# Fitting a nanobody to a bacterial heme-binding protein

How do you grip a surface that mixes charged side chains, hydrophobic ones and exposed backbone? That was the problem posed by this site on a bacterial heme-binding protein, and the binder was a nanobody. The structures here were modeled, so treat every effect on binding as a prediction.

Target: MLGNAKYITLEAAQMMAAAGEAEARKNNWNVAIAILDGGANLILFQKMDDTQLGSIDVAIGKARTAVNFKRPTKAIEELIAGGRAGFLALEGVTPLQGGLPVIVDGKAIGAVGVSGVLSAQDEQVAQAAINALG

Starting nanobody: QVQLVESGGGLVQAGGSLRLSCAASGFTFNINIMHWYRQAPGKEREWVAAIIVEDGRTHYADSVKGRFTISRDNAKNTVYLQMNSLKPEDTAVYYCNVLRMISPTKFKEYWGQGTQVTVSA

Folding the sequences together gives this model.
């Protein structure tokens, strides 16, 4: 039996990235924004000018982690901070706040990852991107 | 490369205070999370406290909440554990632990040698 799930279209990803960028600009933040689909494949990446280059792969890693574990990367960071360092043995984990899954109808259909400023600010931008989906 | 040296342990009466230090060398301040662990004789090592270096968020084991405070001094490359209202059950070797990101998906864990804390009744 086959299931059904919504997916993030390119148009939706563009709206999300624009909303995240607008939130960053409102606060004078420069960030990288990565938007991944439900299979953790990159749909759209954008880097605002003057964003530190180390943020590129970190933003992507945050999004991948959020969709793979179906939770904010802050939650994984807190598990590690609480002594669950075994999470670091897993390949492809970026346990830094700033990644959020896109949850629709109880399913993680993608994620947004943001890097460039403080982790809570990164997450604020990611949340603004998700909010663009209504 | 990375070296962690704990200090500040000692003998103290119940109700007293101690401040532990962990001096870090061999890295800049690109570490991500610093922890304190402790191990009492005959027991497994247990997590005590953590600080997320970037923004100062702190986390504590329930057994120490309200009594212990973790903090960091970036200028001295040092993390601290202020231990107040000490109890005999806090007696242990206290270890500093550092998690450092070496790539977006790889972290390394480093341990100090430990400092003894003994709390007498």
């Amino acid at each position: 039996m086959l299931g059904n799930a919504k997916y993030i279209t390119l148009e939706a990803a563009q709206m999300m990235a624009a909303a995240g960028e607008a939130e960053a600009r409102k606060n004078n933040w420069n960030v990288a924004i990565a938007i991944l689909d439900g299979g953790a494949n990159l749909i759209l990446f954008q880097k605002m000018d003057d964003t530190q280059l180390g943020s590129i792969d970190v933003a992507i890693g945050k999004a991948r982690t959020a969709v793979n574990f179906k939770r904010p990367t802050k939650a994984i960071e807190e598990l590690i901070a609480g002594g669950r360092a075994g999470f670091l043995a897993l390949e492809g984990v970026t346990p830094l706040q700033g990644g959020l899954p896109v949850i629709v109808d109880g399913k993680a259909i993608g994620a947004v990852g943001v890097s460039g400023v403080l982790s809570a600010q990164d997450e604020q931008v990611a949340q603004a991107a998700i909010n663009a989906l209504g | 490369q990375v070296q962690l040296v704990e200090s500040g342990g000692g003998l103290v009466q119940a109700g007293g205070s101690l401040r532990l230090s962990c001096a870090a060398s061999g890295f800049t301040f690109n570490i991500n999370i610093m922890h304190w662990y402790r191990q009492a004789p005959g027991k497994e090592r247990e997590w005590v406290a953590a600080i997320i270096v970037e923004d100062g968020r702190t986390h504590y084991a329930d057994s120490v909440k309200g009594r212990f405070t973790i903090s960091r001094d970036n200028a001295k490359n040092t993390v601290y554990l202020q231990m107040n209202s000490l109890k005999p059950e806090d007696t242990a070797v206290y270890y500093c632990n550092v998690l450092r990101m070496i790539s977006p998906t790889k972290f390394k864990e480093y341990w100090g040698q430990g400092t003894q804390v003994t709390v007498s009744a």

Numbering runs sequentially along each chain, with no antibody scheme. Each mutant was built on the best design so far and compared with it.

## The CDR3 and CDR2 loops

The first mutant was P104L. In CDR3, Pro104 rested against the target's Asp57 and Val58 and made a backbone hydrogen bond to its Thr94. Relative to the starting design, P104L was predicted to bind far worse. No reliable binding arrangement emerged, so there were no new contacts to interpret, though leucine may have been too bulky.

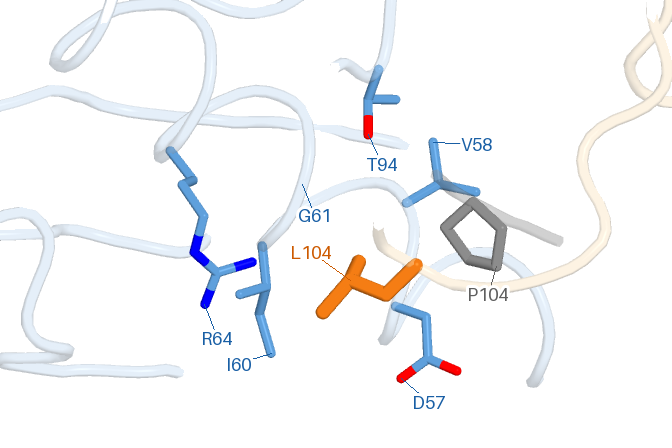
P104L near target Asp57, Val58 and Thr94, with the old side chain gray, the new one orange and target residues blue. Dashes in these pictures mark polar contacts in a single prediction; the text goes by what most predictions agree on, which may be fewer bonds.

D55P replaced a CDR2 aspartate that only grazed target Gln97. Introduced into the binder, it left predicted affinity about the same. Proline made no lasting contact, and the binder's His35 lost its hydrogen bonds to the backbone of target Ile80 and Ala81, at no evident net cost. The starting design stayed.

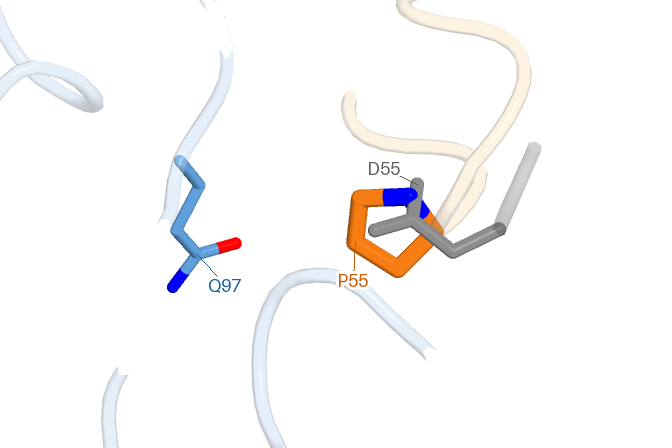
D55P beside target Gln97.

## CDR1 and CDR3 around the target's helices and loop

I33W changed a CDR1 isoleucine that lay against target Ile80 and Ala81. Predicted binding went up. Tryptophan kept those contacts, reached target Glu77 and Pro95, and hydrogen-bonded to the Glu77 backbone. Its broad ring apparently bridged helix and loop, outweighing the hydrogen bonds that the binder's His35 and Trp47 lost to the target's Ala81 backbone. I33W was carried forward.

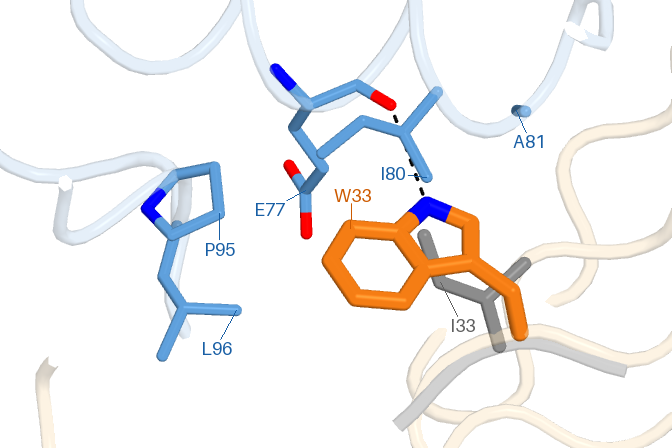
I33W among target Glu77, Ile80, Ala81 and Pro95.

T105G and F107Y came together in CDR3, where Thr105 touched target Gly92 and Val93, and Phe107 touched target Leu88 and Pro95. Against the best design so far, this mutant was expected to bind worse. Both new residues hydrogen-bonded to the target's Val93 backbone, but the threonine's packing disappeared, as did the bond from the binder's Pro104 to target Thr94. The new bonds may not have repaid those losses, though neither substitution could be blamed alone.

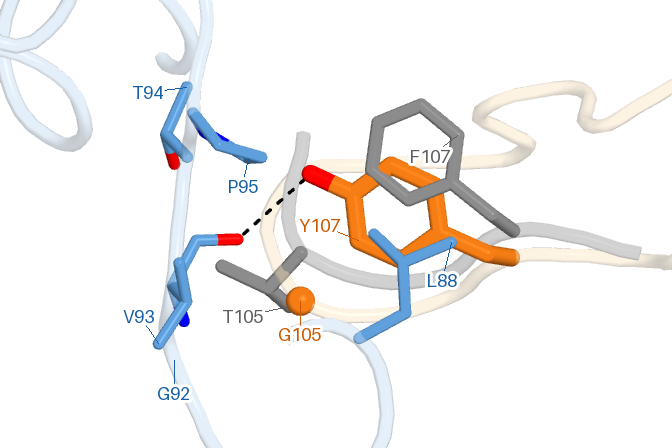
T105G and F107Y near target Leu88, Gly92, Val93 and Pro95.

N32F replaced a CDR1 asparagine that just brushed target Leu96. The mutant's computed affinity was compromised. Phenylalanine found no stable partner, while the binder's Trp33 lost its bond to the target's Glu77 backbone and shifted toward Leu96, which the binder's Met101 no longer touched. The ring seemed to unsettle its neighbors.

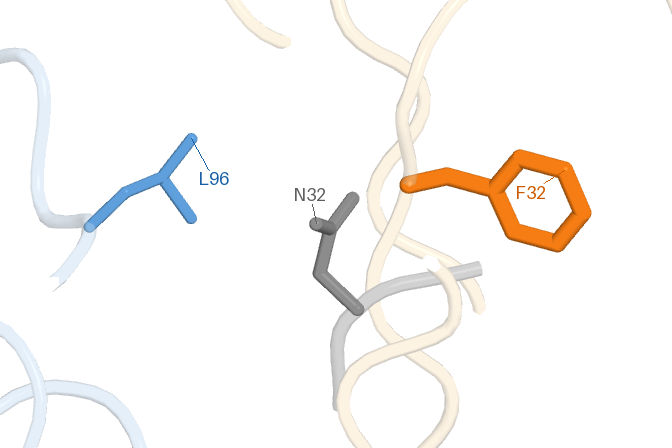
N32F beside target Leu96.

The next mutant combined F29S and P104A. The binder's Phe29 had no consistent target contact, while Pro104 still met target Asp57, Val58 and Thr94. Modeled binding rose, and both substitutions were kept. Ser29 stayed clear of the target and Ala104 reproduced the proline's contacts, so the contacts did not explain the gain or reveal which change supplied it.

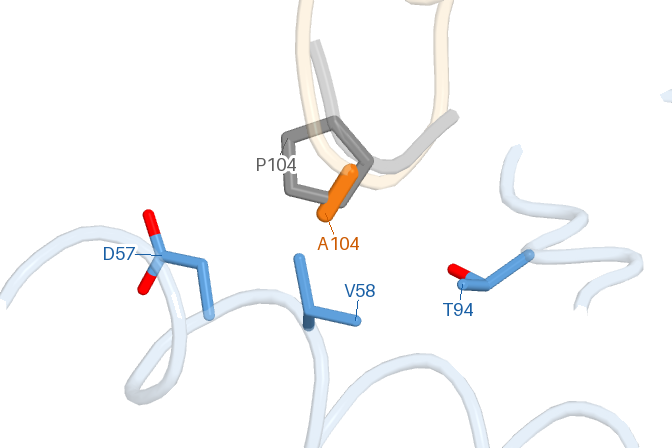
P104A against target Asp57, Val58 and Thr94.

W33Y altered the tryptophan that spanned target Glu77, Ile80, Ala81 and Pro95. Compared with the best design so far, it was predicted to bind worse. Tyrosine kept the helix contacts, but traded the Glu77 backbone bond and the Pro95 packing for a bond to the Pro95 backbone. The smaller ring presumably filled the space less well.

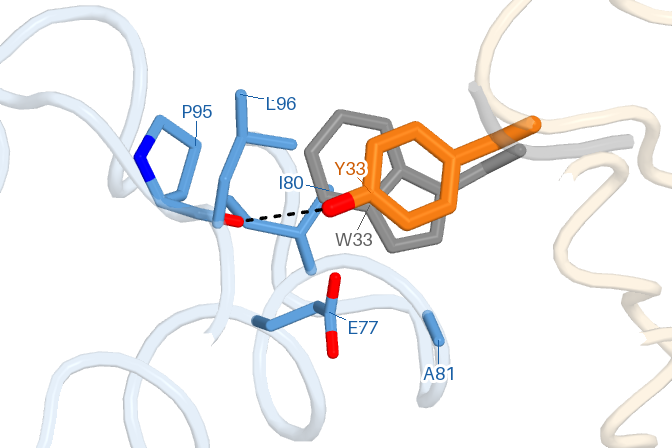
W33Y among target Glu77, Ile80, Ala81 and Pro95.

## Along the target's Glu77 helix

I52H and E54F were paired in CDR2. Ile52 lay against target Glu77 and Ala81, while Glu54 touched target Leu118 and hydrogen-bonded to the side chain and backbone of Ser119. Together the substitutions gave a severely reduced predicted affinity. Histidine only skimmed Glu77, phenylalanine made no lasting contact, and the binder's Trp33 slipped off target Ile80 and Pro95. Losing both packing and a polar anchor could explain the drop, but their shares were unknown.

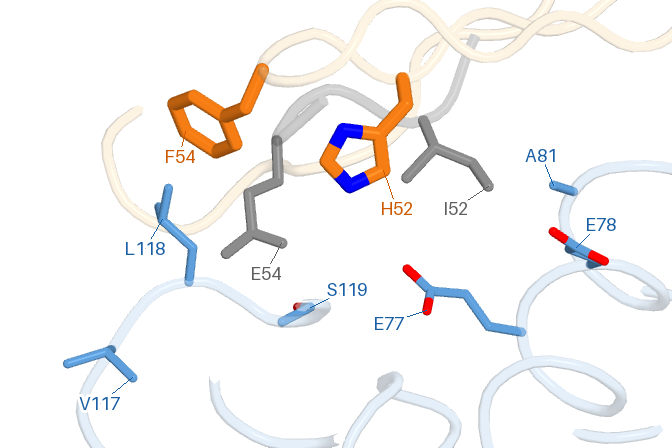
I52H and E54F near target Glu77, Ala81, Leu118 and Ser119.

W33I put the original residue back in place of the tryptophan linking target Glu77, Ile80, Ala81 and Pro95. Expected binding went down. Isoleucine reached only Ile80 and Ala81, supporting the idea that tryptophan's reach and backbone hydrogen bond mattered.

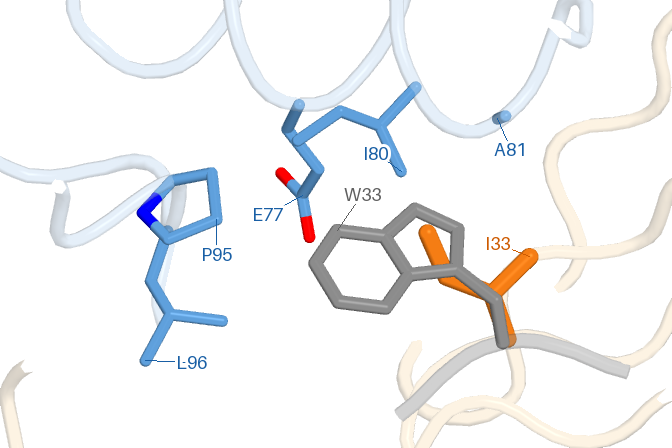
W33I among target Glu77, Ile80, Ala81 and Pro95.

I52V removed one carbon from the side chain touching target Glu77 and Ala81. Relative to the best design so far, its computed binding was weaker. Valine hardly reached either residue, and the binder's Trp33 lost its bond to the Glu77 backbone. Isoleucine likely both filled this space and helped seat the tryptophan.

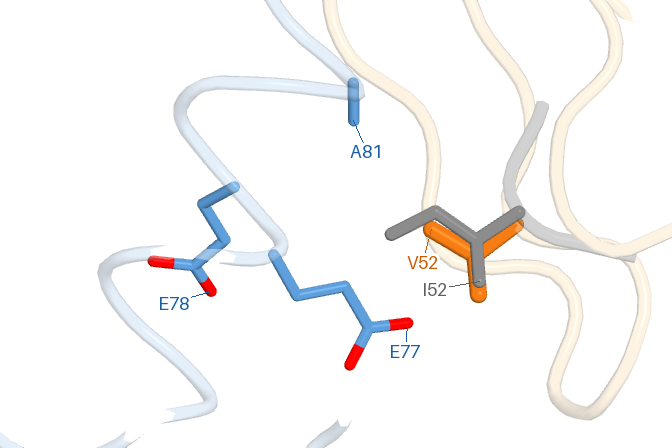
I52V facing target Glu77 and Ala81.

## Target Asp57, Glu77 and their neighbors

A104R replaced the alanine beside target Asp57 and Val58, whose backbone bonded to target Thr94. It sharply lowered computed affinity. Arginine retained those contacts but formed no salt bridge with Asp57, and its charge came close to target Arg64. Repulsion probably contributed, and the earlier leucine suggested that size was also a problem.

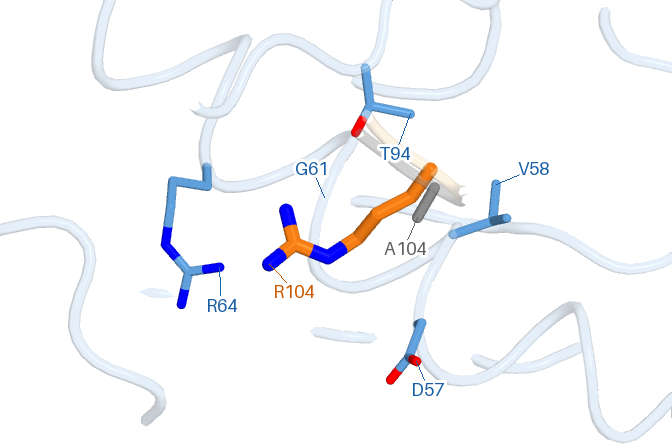
A104R near target Asp57, Val58, Arg64 and Thr94.

R57K changed a CDR2 arginine that by now formed salt bridges with target Glu77 and Glu78, close to the like-charged Lys74. Predicted binding stayed put. Lysine kept the Glu78 bridge, and the binder's Asp55 gained one to target Lys74, perhaps offsetting the loss at Glu77. The arginine was retained.

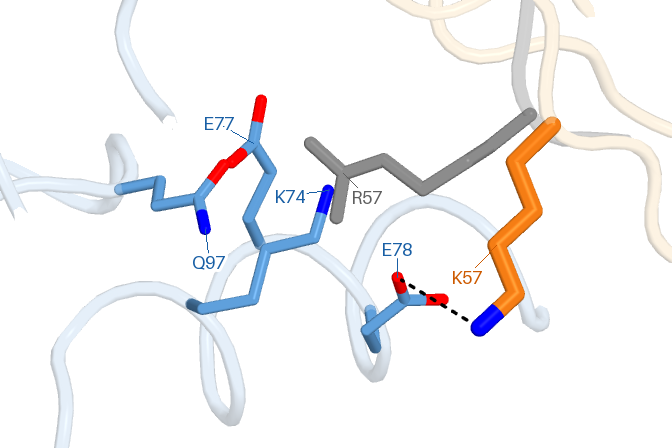
R57K near target Lys74, Glu77 and Glu78.

## Target Ala81 and Leu88

A50L enlarged a CDR2 alanine that sat against target Ala81. Next to the best design so far, it was expected to bind worse. Leucine still touched Ala81, but the binder's Trp33 and Ile52 no longer did, and Trp33 bonded to the side chain of target Glu77 instead of its backbone. The extra bulk seemed to crowd out useful neighbors.

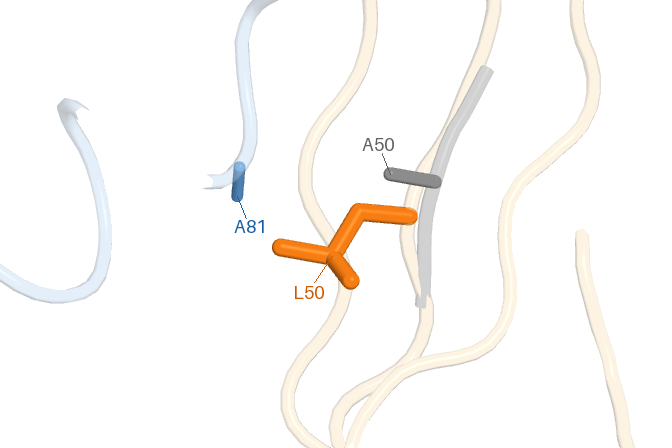
A50L against target Ala81.

L99I reshaped a CDR3 leucine in contact with target Leu88. Predicted affinity improved, and the substitution was carried forward. Isoleucine kept that contact, while the binder's Met101 regained an earlier one with target Val58. Branching closer to the backbone may have positioned the loop better.

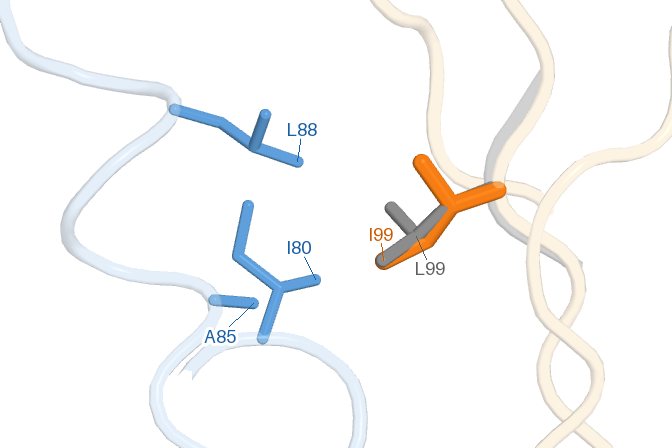
L99I near target Ile80, Ala85 and Leu88.

## CDR2 and CDR3 at the acidic patches

I52Y came with A104S. The binder's Ile52 touched target Glu77 and Ala81, and its Ala104 met target Asp57, Val58 and Thr94. Modeled binding fell. Both replacements kept those contacts, but the binder's Trp33 lost its Glu77 backbone bond and its contact with target Pro95. Tyrosine may have nudged it aside, although serine could also have contributed.

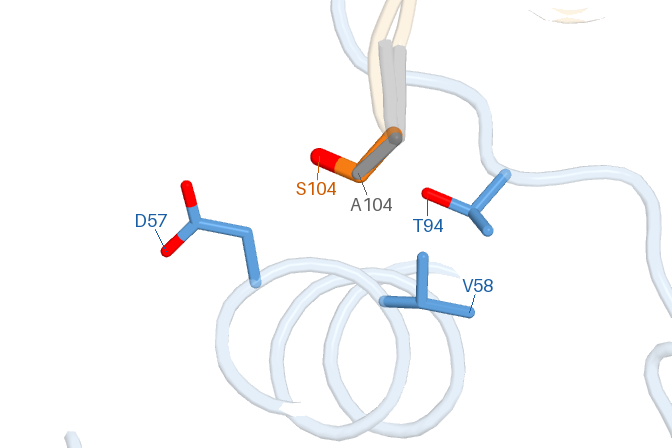
A104S against target Asp57, Val58 and Thr94.

I52E and R57Y replaced the isoleucine against target Glu77 and Ala81 and the arginine paired with target Glu77 and Glu78. Relative to the best design so far, this mutant was predicted to bind far worse. Glu52 kept the packing but put a negative charge beside both target glutamates, while Tyr57 merely brushed target Lys74. Attraction had apparently given way to repulsion, though the two effects could not be separated.

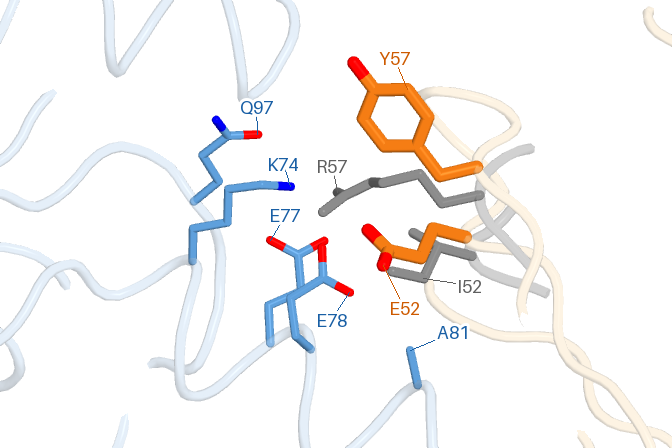
I52E and R57Y near target Lys74, Glu77, Glu78 and Ala81.

## The whole interface

The best design overall carried F29S, I33W, L99I and P104A. It was predicted to bind far better than the start, with a confidently modeled interface.

Final nanobody: QVQLVESGGGLVQAGGSLRLSCAASGFTSNINWMHWYRQAPGKEREWVAAIIVEDGRTHYADSVKGRFTISRDNAKNTVYLQMNSLKPEDTAVYYCNVIRMISATKFKEYWGQGTQVTVSA

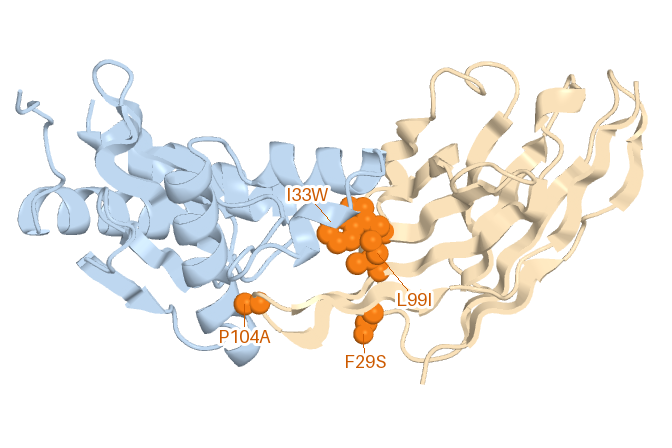
The final complex, with the target pale blue, the binder pale orange and side chains that differ from the start as orange spheres.

The predictions favored close packing around target Ala81. That meant tryptophan at binder position 33, reaching target Pro95 and the Glu77 backbone, with isoleucine at 52 and a small alanine at 50. The binder's His35, Trp47 and His59 completed that patch, but were never varied.

In CDR2, the models accepted arginine or lysine at 57, facing the target's glutamates, and the best design kept Glu54 bonded to target Ser119. In CDR3, they preferred isoleucine to leucine at 99, against target Leu88, and a compact residue at 104. The binder's Met101 and Phe107 supplied further hydrophobic contact.

The predictions argued against bulk at binder positions 32, 50 and 104, positive charge near target Arg64 and, less cleanly, negative charge near target Glu77 and Glu78. They also counseled against trading existing packing for a new hydrogen bond.